# Nanobody side chains against a putative methyltransferase from Sandaracinus amylolyticus

The target is a putative methyltransferase from Sandaracinus amylolyticus; the sequence shown may be one domain of it. The binder is a nanobody, and both chains are numbered sequentially as shown, not by an antibody scheme.

Target: MAKPRARDPEETPPFERVQALVKRIPRGRVATYGQLSRMIDGRLTPVGVGWAIRAASDAIPWQRVVGAKGRISTEREHPGLQREMLESEGVRFDDEGRVDLERHGWEPSVR

Starting binder: QVQLVESGGGLVQPGRSLRLSCAASGYTLSTKVVAWYRQAPGKQRELVASILSSGTTNYADSVKGRFTISRDNGKNTVYLQMNSLKPEDTAVYYCNVNISEYWGQGTQVTVSS

All structures and all effects on binding described here are computed, read from a prediction model's scoring of the interface, and none has been measured.

## 1. N96→T / N98→R / S100→H

The first template is the starting binder. This design changes three CDR3 residues. In the template, N96 hydrogen-bonds to the target's H78, N98 makes only light contact around S57, D58, W62, H78 and L81, and S100 uses its backbone to hydrogen-bond to H78. Can this loop take a shorter T96, a long charged R98 and a bulkier H100 together?

Result: The design ranks far worse, and the template stays as it is. The model no longer places the binder with confidence, so there are no new contacts to interpret. Added bulk and charge may disturb a closely packed loop, but the three changes cannot be told apart.

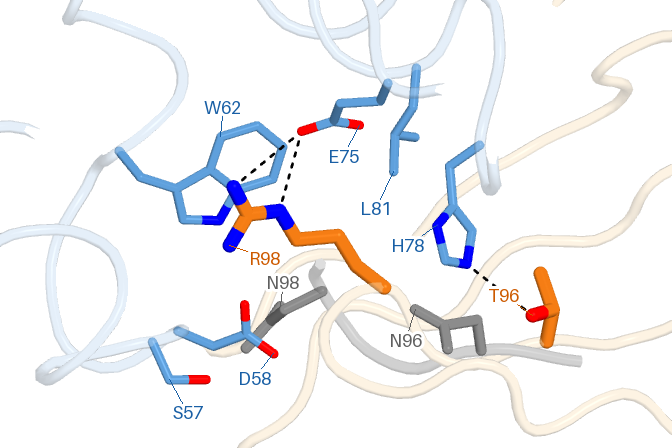
Close-up of N98→R and N96→T with target residues S57, D58, W62, E75, H78 and L81; the old side chains are gray, the new ones orange and the target's residues blue. Dashes in these pictures mark polar contacts in a single prediction; the discussion ignores those that don't recur across predictions.

## 2. N58→L

N58 sits in CDR2, where it packs against the target's E84. The single change swaps its polar side chain for a greasy one of similar size. Does a hydrophobic residue suit a spot beside a glutamate?

Result: Predicted binding is stronger, and L58 joins the template. The new leucine still packs against E84 and now reaches S88 as well. Elsewhere, the binder's K32 settles against D58. A likely reason is that leucine buries more nonpolar surface here than asparagine did.

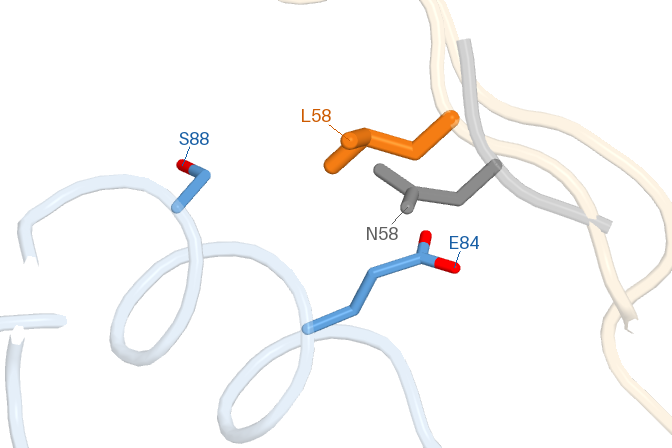
Close-up of N58→L with target residues E84 and S88.

## 3. K32→I / A35→W / L52→Y

Two of these changes are in CDR1 and one is in CDR2. K32 packs against the target's D58, A35 only grazes L81, and L52 packs against M85. The new residues are all hydrophobic or aromatic, and W35 is much larger than the alanine it replaces. Is there room for them, and can the lysine be spared?

Result: The predicted effect is strongly negative, so the template keeps K32, A35 and L52. Confidence in the binding pose is lost, and with it any reliable view of the new contacts. The jump in size from alanine to tryptophan is one plausible cause, though any of the three could be responsible.

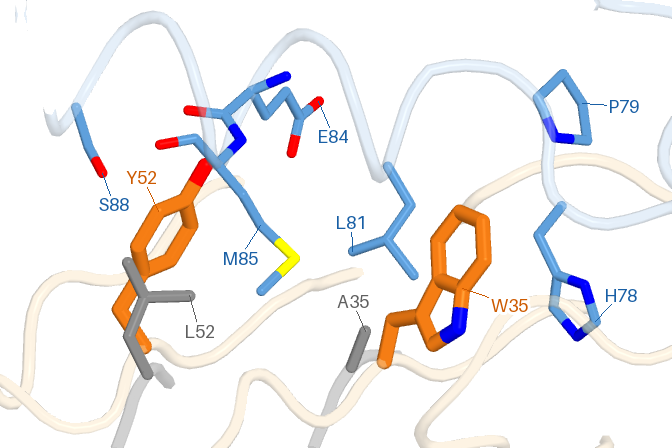
Close-up of L52→Y and A35→W with target residues H78, P79, L81, E84, M85 and S88.

## 4. K32→N / Y59→N / N98→Y

K32 in CDR1 and N98 in CDR3 both pack against the target's D58 in the current template, while Y59 in CDR2 has only slight contact with E84. This design removes the lysine's charge, trims Y59 and puts an aromatic ring at 98. Does the ring repay what the other two positions give up?

Result: The design ranks worse and is not carried forward. Y98 does find partners, packing on S57, W62 and H78 and making a backbone hydrogen bond to H78. N32 stays against D58, and N59 touches E84 as lightly as before. However, the neighboring I99 loses its packing on W62 and H78, perhaps because the large ring takes up that space.

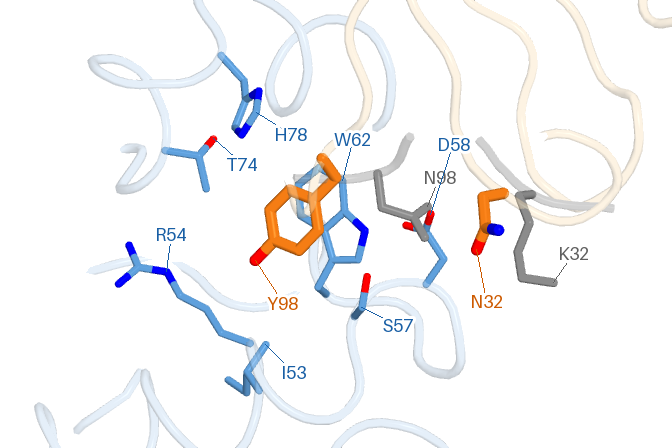
Close-up of N98→Y and K32→N with target residues I53, R54, S57, D58, W62, T74 and H78.

## 5. L52→S / N98→Y / I99→V

Tyrosine returns at 98, this time with two hydrophobic residues made smaller. L52 packs against the target's M85. I99, in CDR3, packs on S57, W62 and H78. N98 rests against D58. Does trimming I99 make room for the ring?

Result: The modelled interface deteriorates badly, and the template is unchanged. Y98 packs widely, on S57, W62, T74, H78 and L81, but V99 touches only R54 and S52 has no lasting contact. K32 gains a salt bridge with D58, Y37 a hydrogen bond to the backbone of P79, and L58 contact with M85, while S50 loses its hydrogen bond to E84 and W103 its packing on H78. The lost hydrophobic contact at 52 and 99 probably outweighs the gains, though the shares are unknown.

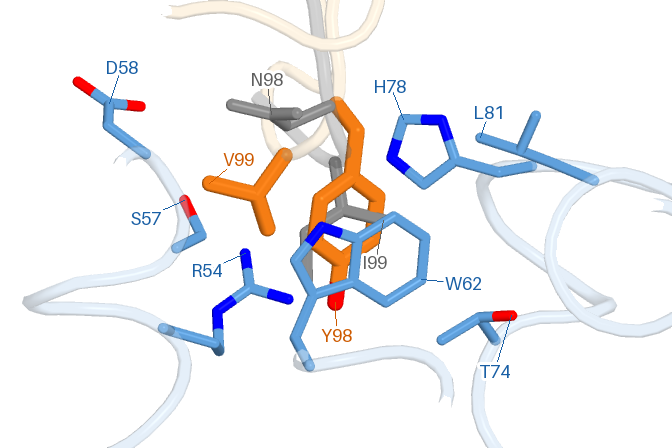
Close-up of N98→Y and I99→V with target residues R54, S57, D58, W62, T74, H78 and L81.

## 6. N98→G / E101→D

Both changes are in CDR3, and both make a side chain smaller. N98 packs against the target's D58; E101, in this template, has no steady contact with the target. G98 has no side chain at all, while D101 keeps the negative charge on a shorter arm. What happens when the loop gives up reach?

Result: The design is superior by the score, and G98 and D101 enter the template. Yet G98 only skims W62, H78 and L81, and D101 has no steady partner. The contacts do not explain the improvement, and the two changes cannot be separated.

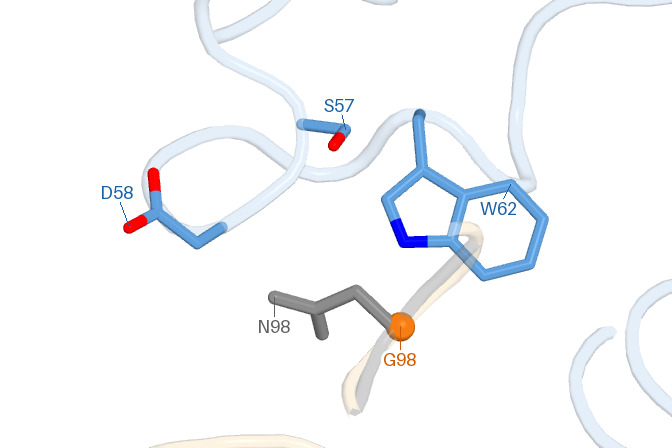
Close-up of N98→G with target residues S57, D58 and W62.

## 7. I99→F

I99 now packs on four target residues: S57, W62, T74 and H78. Phenylalanine is also hydrophobic, but larger, flat and aromatic. With W62 and H78 close by, would a ring do better than a branched aliphatic chain?

Result: The design ranks far worse, and I99 stays. F99 packs on the same four residues, so the contacts alone do not show what went wrong. The larger ring may simply fit this space poorly.

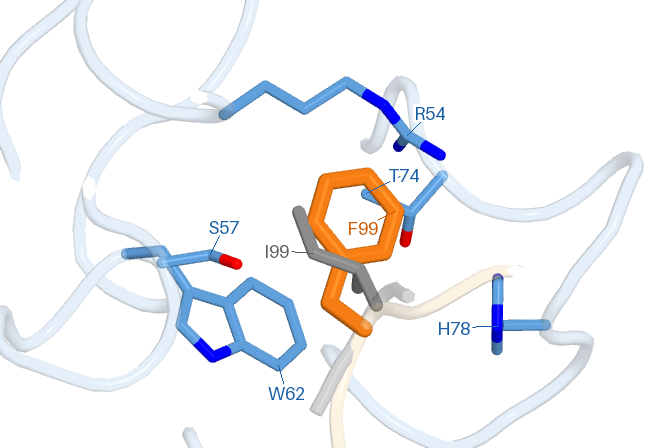
Close-up of I99→F with target residues R54, S57, W62, T74 and H78.

## 8. L52→Y / G98→L

L52 packs against the target's M85 from CDR2, and G98 lies lightly near W62, H78 and L81. This design enlarges both, with a tyrosine at 52 and a leucine at 98. Can the interface absorb bulk at two points?

Result: Predicted binding is far weaker, and neither change is kept. The model gives no trustworthy placement, so the new contacts cannot be read. Crowding is a reasonable suspicion, but the design does not show which residue causes it.

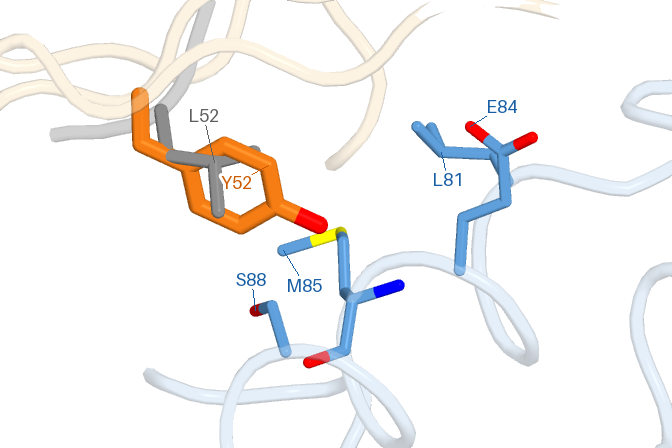
Close-up of L52→Y, laid onto the earlier design's pose, with target residues L81, E84, M85 and S88.

## 9. I99→T / S100→P

These neighbors lie at the heart of CDR3's contact with the target. I99 packs on S57, W62, T74 and H78, and S100 makes a backbone hydrogen bond to H78. T99 is smaller and more polar, and P100 stiffens the chain. Does the loop tolerate both?

Result: The predicted effect is strongly negative, and the template keeps I99 and S100. The pose becomes uncertain, leaving no contacts to compare. Threonine offers less hydrophobic surface than isoleucine and proline restricts the backbone; either could contribute.

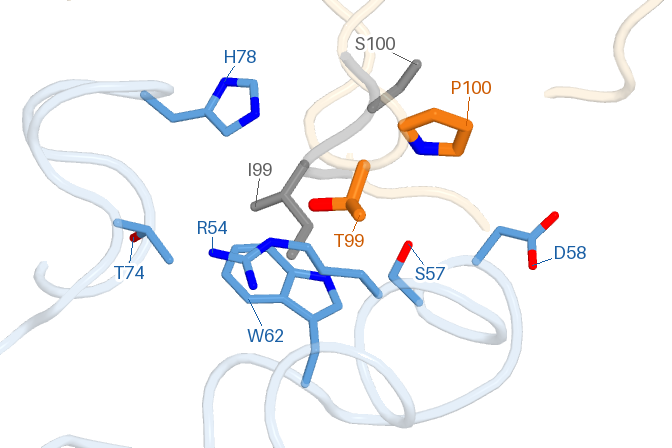
Close-up of I99→T and S100→P with target residues R54, S57, D58, W62, T74 and H78.

## 10. L58→N / N96→T

The first change puts the original asparagine back at 58, where L58 packs on the target's E84 and S88. The second replaces N96, which hydrogen-bonds to H78, with a shorter threonine. How much rests on these two residues?

Result: The design ranks far worse, so L58 and N96 remain. N58 still packs on E84 but no longer reaches S88, and T96 merely grazes H78. L52 also loses its packing on M85. Y37 gains hydrogen bonds to the backbones of H78 and P79, which evidently do not make up the difference. Less hydrophobic burial and a missing hydrogen bond fit the outcome.

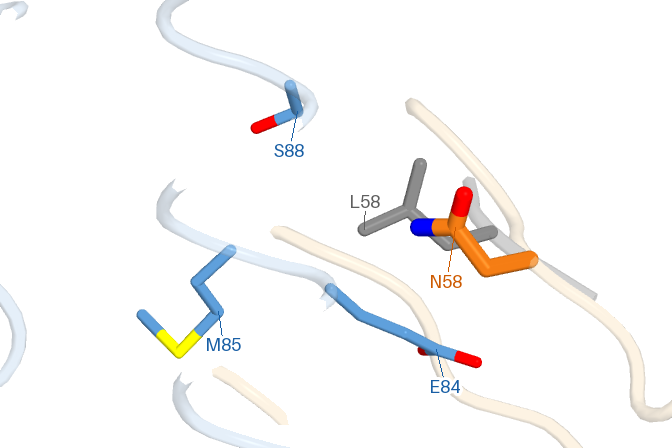
Close-up of L58→N with target residues E84, M85 and S88.

## 11. Y59→N / N96→S

Y59 has only faint contact with the target's E84, whereas N96 hydrogen-bonds to H78. Serine at 96 is still polar, but shorter. Is polarity enough there, or does length matter too?

Result: The modelled interface deteriorates, and the template stands. S96 only brushes H78, without the hydrogen bond, and N59 touches E84 as weakly as Y59 did. Y37 again gains hydrogen bonds to the backbones of H78 and P79. Serine may be too short to replace asparagine, although Y59→N could also play a part.

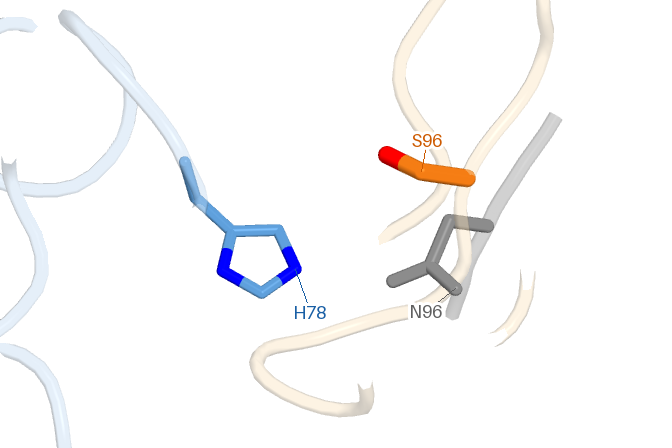
Close-up of N96→S with target residue H78.

## 12. L52→M / S100→R

L52 packs on the target's M85, and methionine is a fairly conservative, more flexible substitute. S100 bonds to H78 through its backbone, so its side chain might be free to do more. Can R100 add a charge pairing with the acidic D58?

Result: The design is inferior by the score and is set aside. R100 does form a salt bridge with D58 while keeping the backbone hydrogen bond to H78, and M52 still packs on M85. The contacts therefore do not explain the drop. One possibility is that holding a long, charged side chain in place costs more than the salt bridge returns.

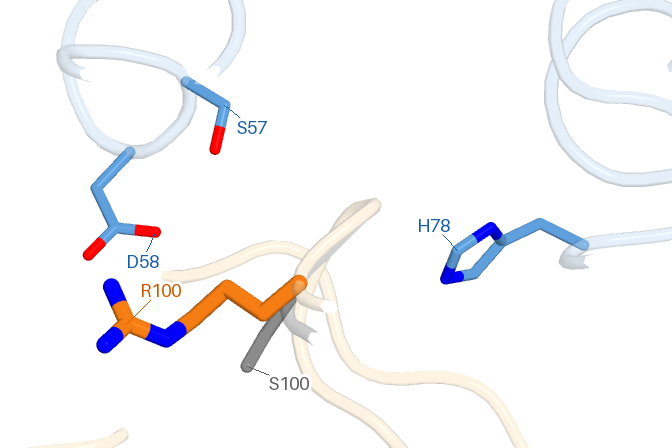
Close-up of S100→R with target residues S57, D58 and H78.

## 13. L52→Q / N96→Y

L52's hydrophobic side chain gives way to a polar one opposite the target's M85, and N96, bonded to H78, becomes a much larger tyrosine. Could Y96 keep the hydrogen bond and add packing?

Result: Predicted binding is far weaker, and the template does not change. Y96 does both, bonding to H78 and packing on H78 and L81, and Q52 still touches M85. But Y27 loses its hydrogen bond to D58, K32 leaves D58, and L47 leaves G80. New contacts from T31 to D58, K32 to the backbone of A56 and V33 to W62 do not compensate. The bulk of Y96 may have shifted the binder.

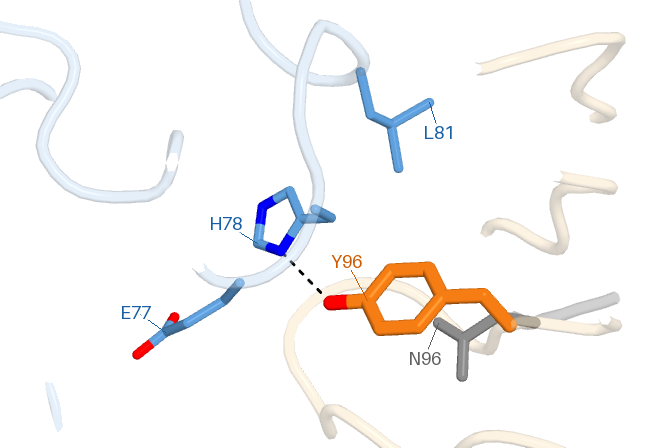
Close-up of N96→Y with target residues E77, H78 and L81.

## 14. Y27→N

Y27, in CDR1, hydrogen-bonds to the target's D58 and packs against it. Asparagine is polar but smaller, with no ring. Is the tyrosine essential?

Result: The design ranks about the same, so Y27 is retained. N27 has no steady contact with the target, but K32 now forms a salt bridge with D58. That charge pairing may offset what the tyrosine supplied.

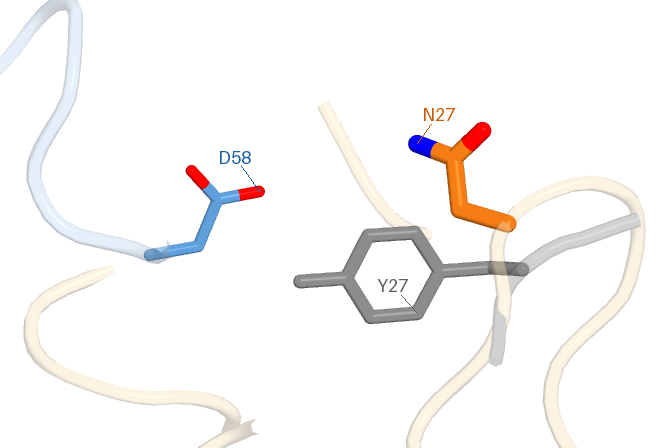
Close-up of Y27→N with target residue D58.

## 15. Y27→L

The same position is changed again, from the same template. Leucine is hydrophobic and cannot hydrogen-bond through its side chain. Can it serve beside the acidic D58?

Result: The design ranks worse, and Y27 stays. L27 just grazes D58, and this time no salt bridge from K32 appears. A greasy side chain is probably a poor match for a negatively charged neighbor when nothing else takes over.

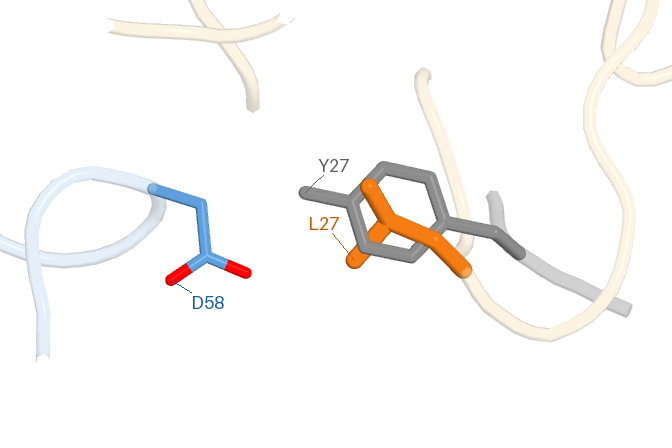
Close-up of Y27→L with target residue D58.

## 16. S50→I / Y59→Q / G98→S

S50 and Y59 belong to CDR2. S50 lies lightly against the target's L81 and E84, and Y59 lightly against E84. G98, in CDR3, skims W62, H78 and L81. The design brings a hydrophobic I50, a polar Q59 and a small hydroxyl at S98. Do modest side chains find useful partners here?

Result: The modelled interface improves, and all three changes join the template. I50 packs firmly on L81 and E84. S98 hydrogen-bonds to W62 and to the backbone of S57, and packs on D58. Q59 has no steady contact, and V33 loses L81. Extra hydrophobic burial at 50 and new polar contacts at 98 may both help, but their shares are unknown.

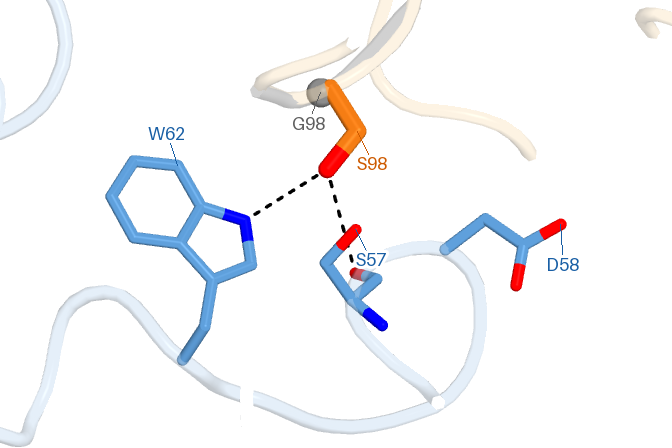
Close-up of G98→S with target residues S57, D58 and W62.

## The best design

This last template is the best of the series, and it ranks far better than the starting binder. It differs by S50→I, N58→L, Y59→Q, N98→S and E101→D. In its confidently predicted complex, D101 forms a salt bridge with the target's R54.

Final binder: QVQLVESGGGLVQPGRSLRLSCAASGYTLSTKVVAWYRQAPGKQRELVAIILSSGTTLQADSVKGRFTISRDNGKNTVYLQMNSLKPEDTAVYYCNVSISDYWGQGTQVTVSS

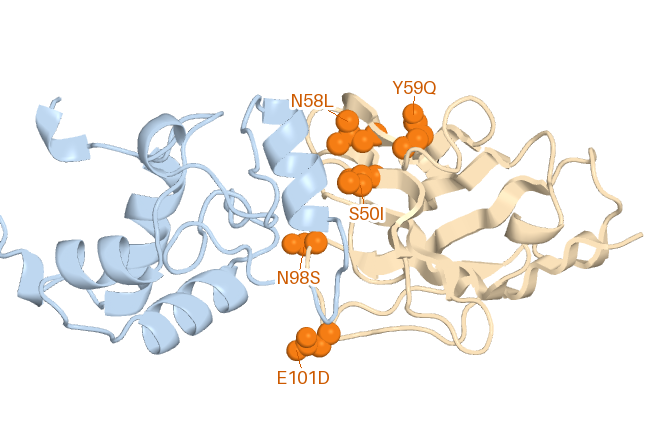
The whole final complex, with the target pale blue, the binder pale orange and the side chains that differ from the start as orange spheres.

## What this target wants from a binder

The predictions favor hydrophobic side chains in CDR2 facing the target's L81, E84, M85 and S88. Leucine at 58 has the clearest support, since it ranks better as a lone change. Isoleucine at 50 looks promising, but arrived with two others. Leucine at 52 is best kept: tyrosine, serine, methionine and glutamine all appear in weaker-ranking designs, though always with other changes.

In CDR3, the predictions favor isoleucine at 99 against S57, W62, T74 and H78. Phenylalanine alone ranks far worse there, and valine and threonine do poorly in company. Asparagine at 96, bonded to H78, also looks worth keeping; threonine, serine and tyrosine all sit in losing combinations. Position 98 seems to want something small: glycine and serine come with improvements, while arginine, tyrosine and leucine do not, again never tested alone. At 100, keep serine and its backbone hydrogen bond to H78. At 101, an acidic residue can pair with R54.

Around the acidic D58, polar or positively charged partners suit best. Y27 can become asparagine at no predicted cost, but not leucine, and K32 is a sensible residue to keep. Above all, avoid adding bulk to CDR3 merely to collect contacts: several designs here gain them and still rank worse.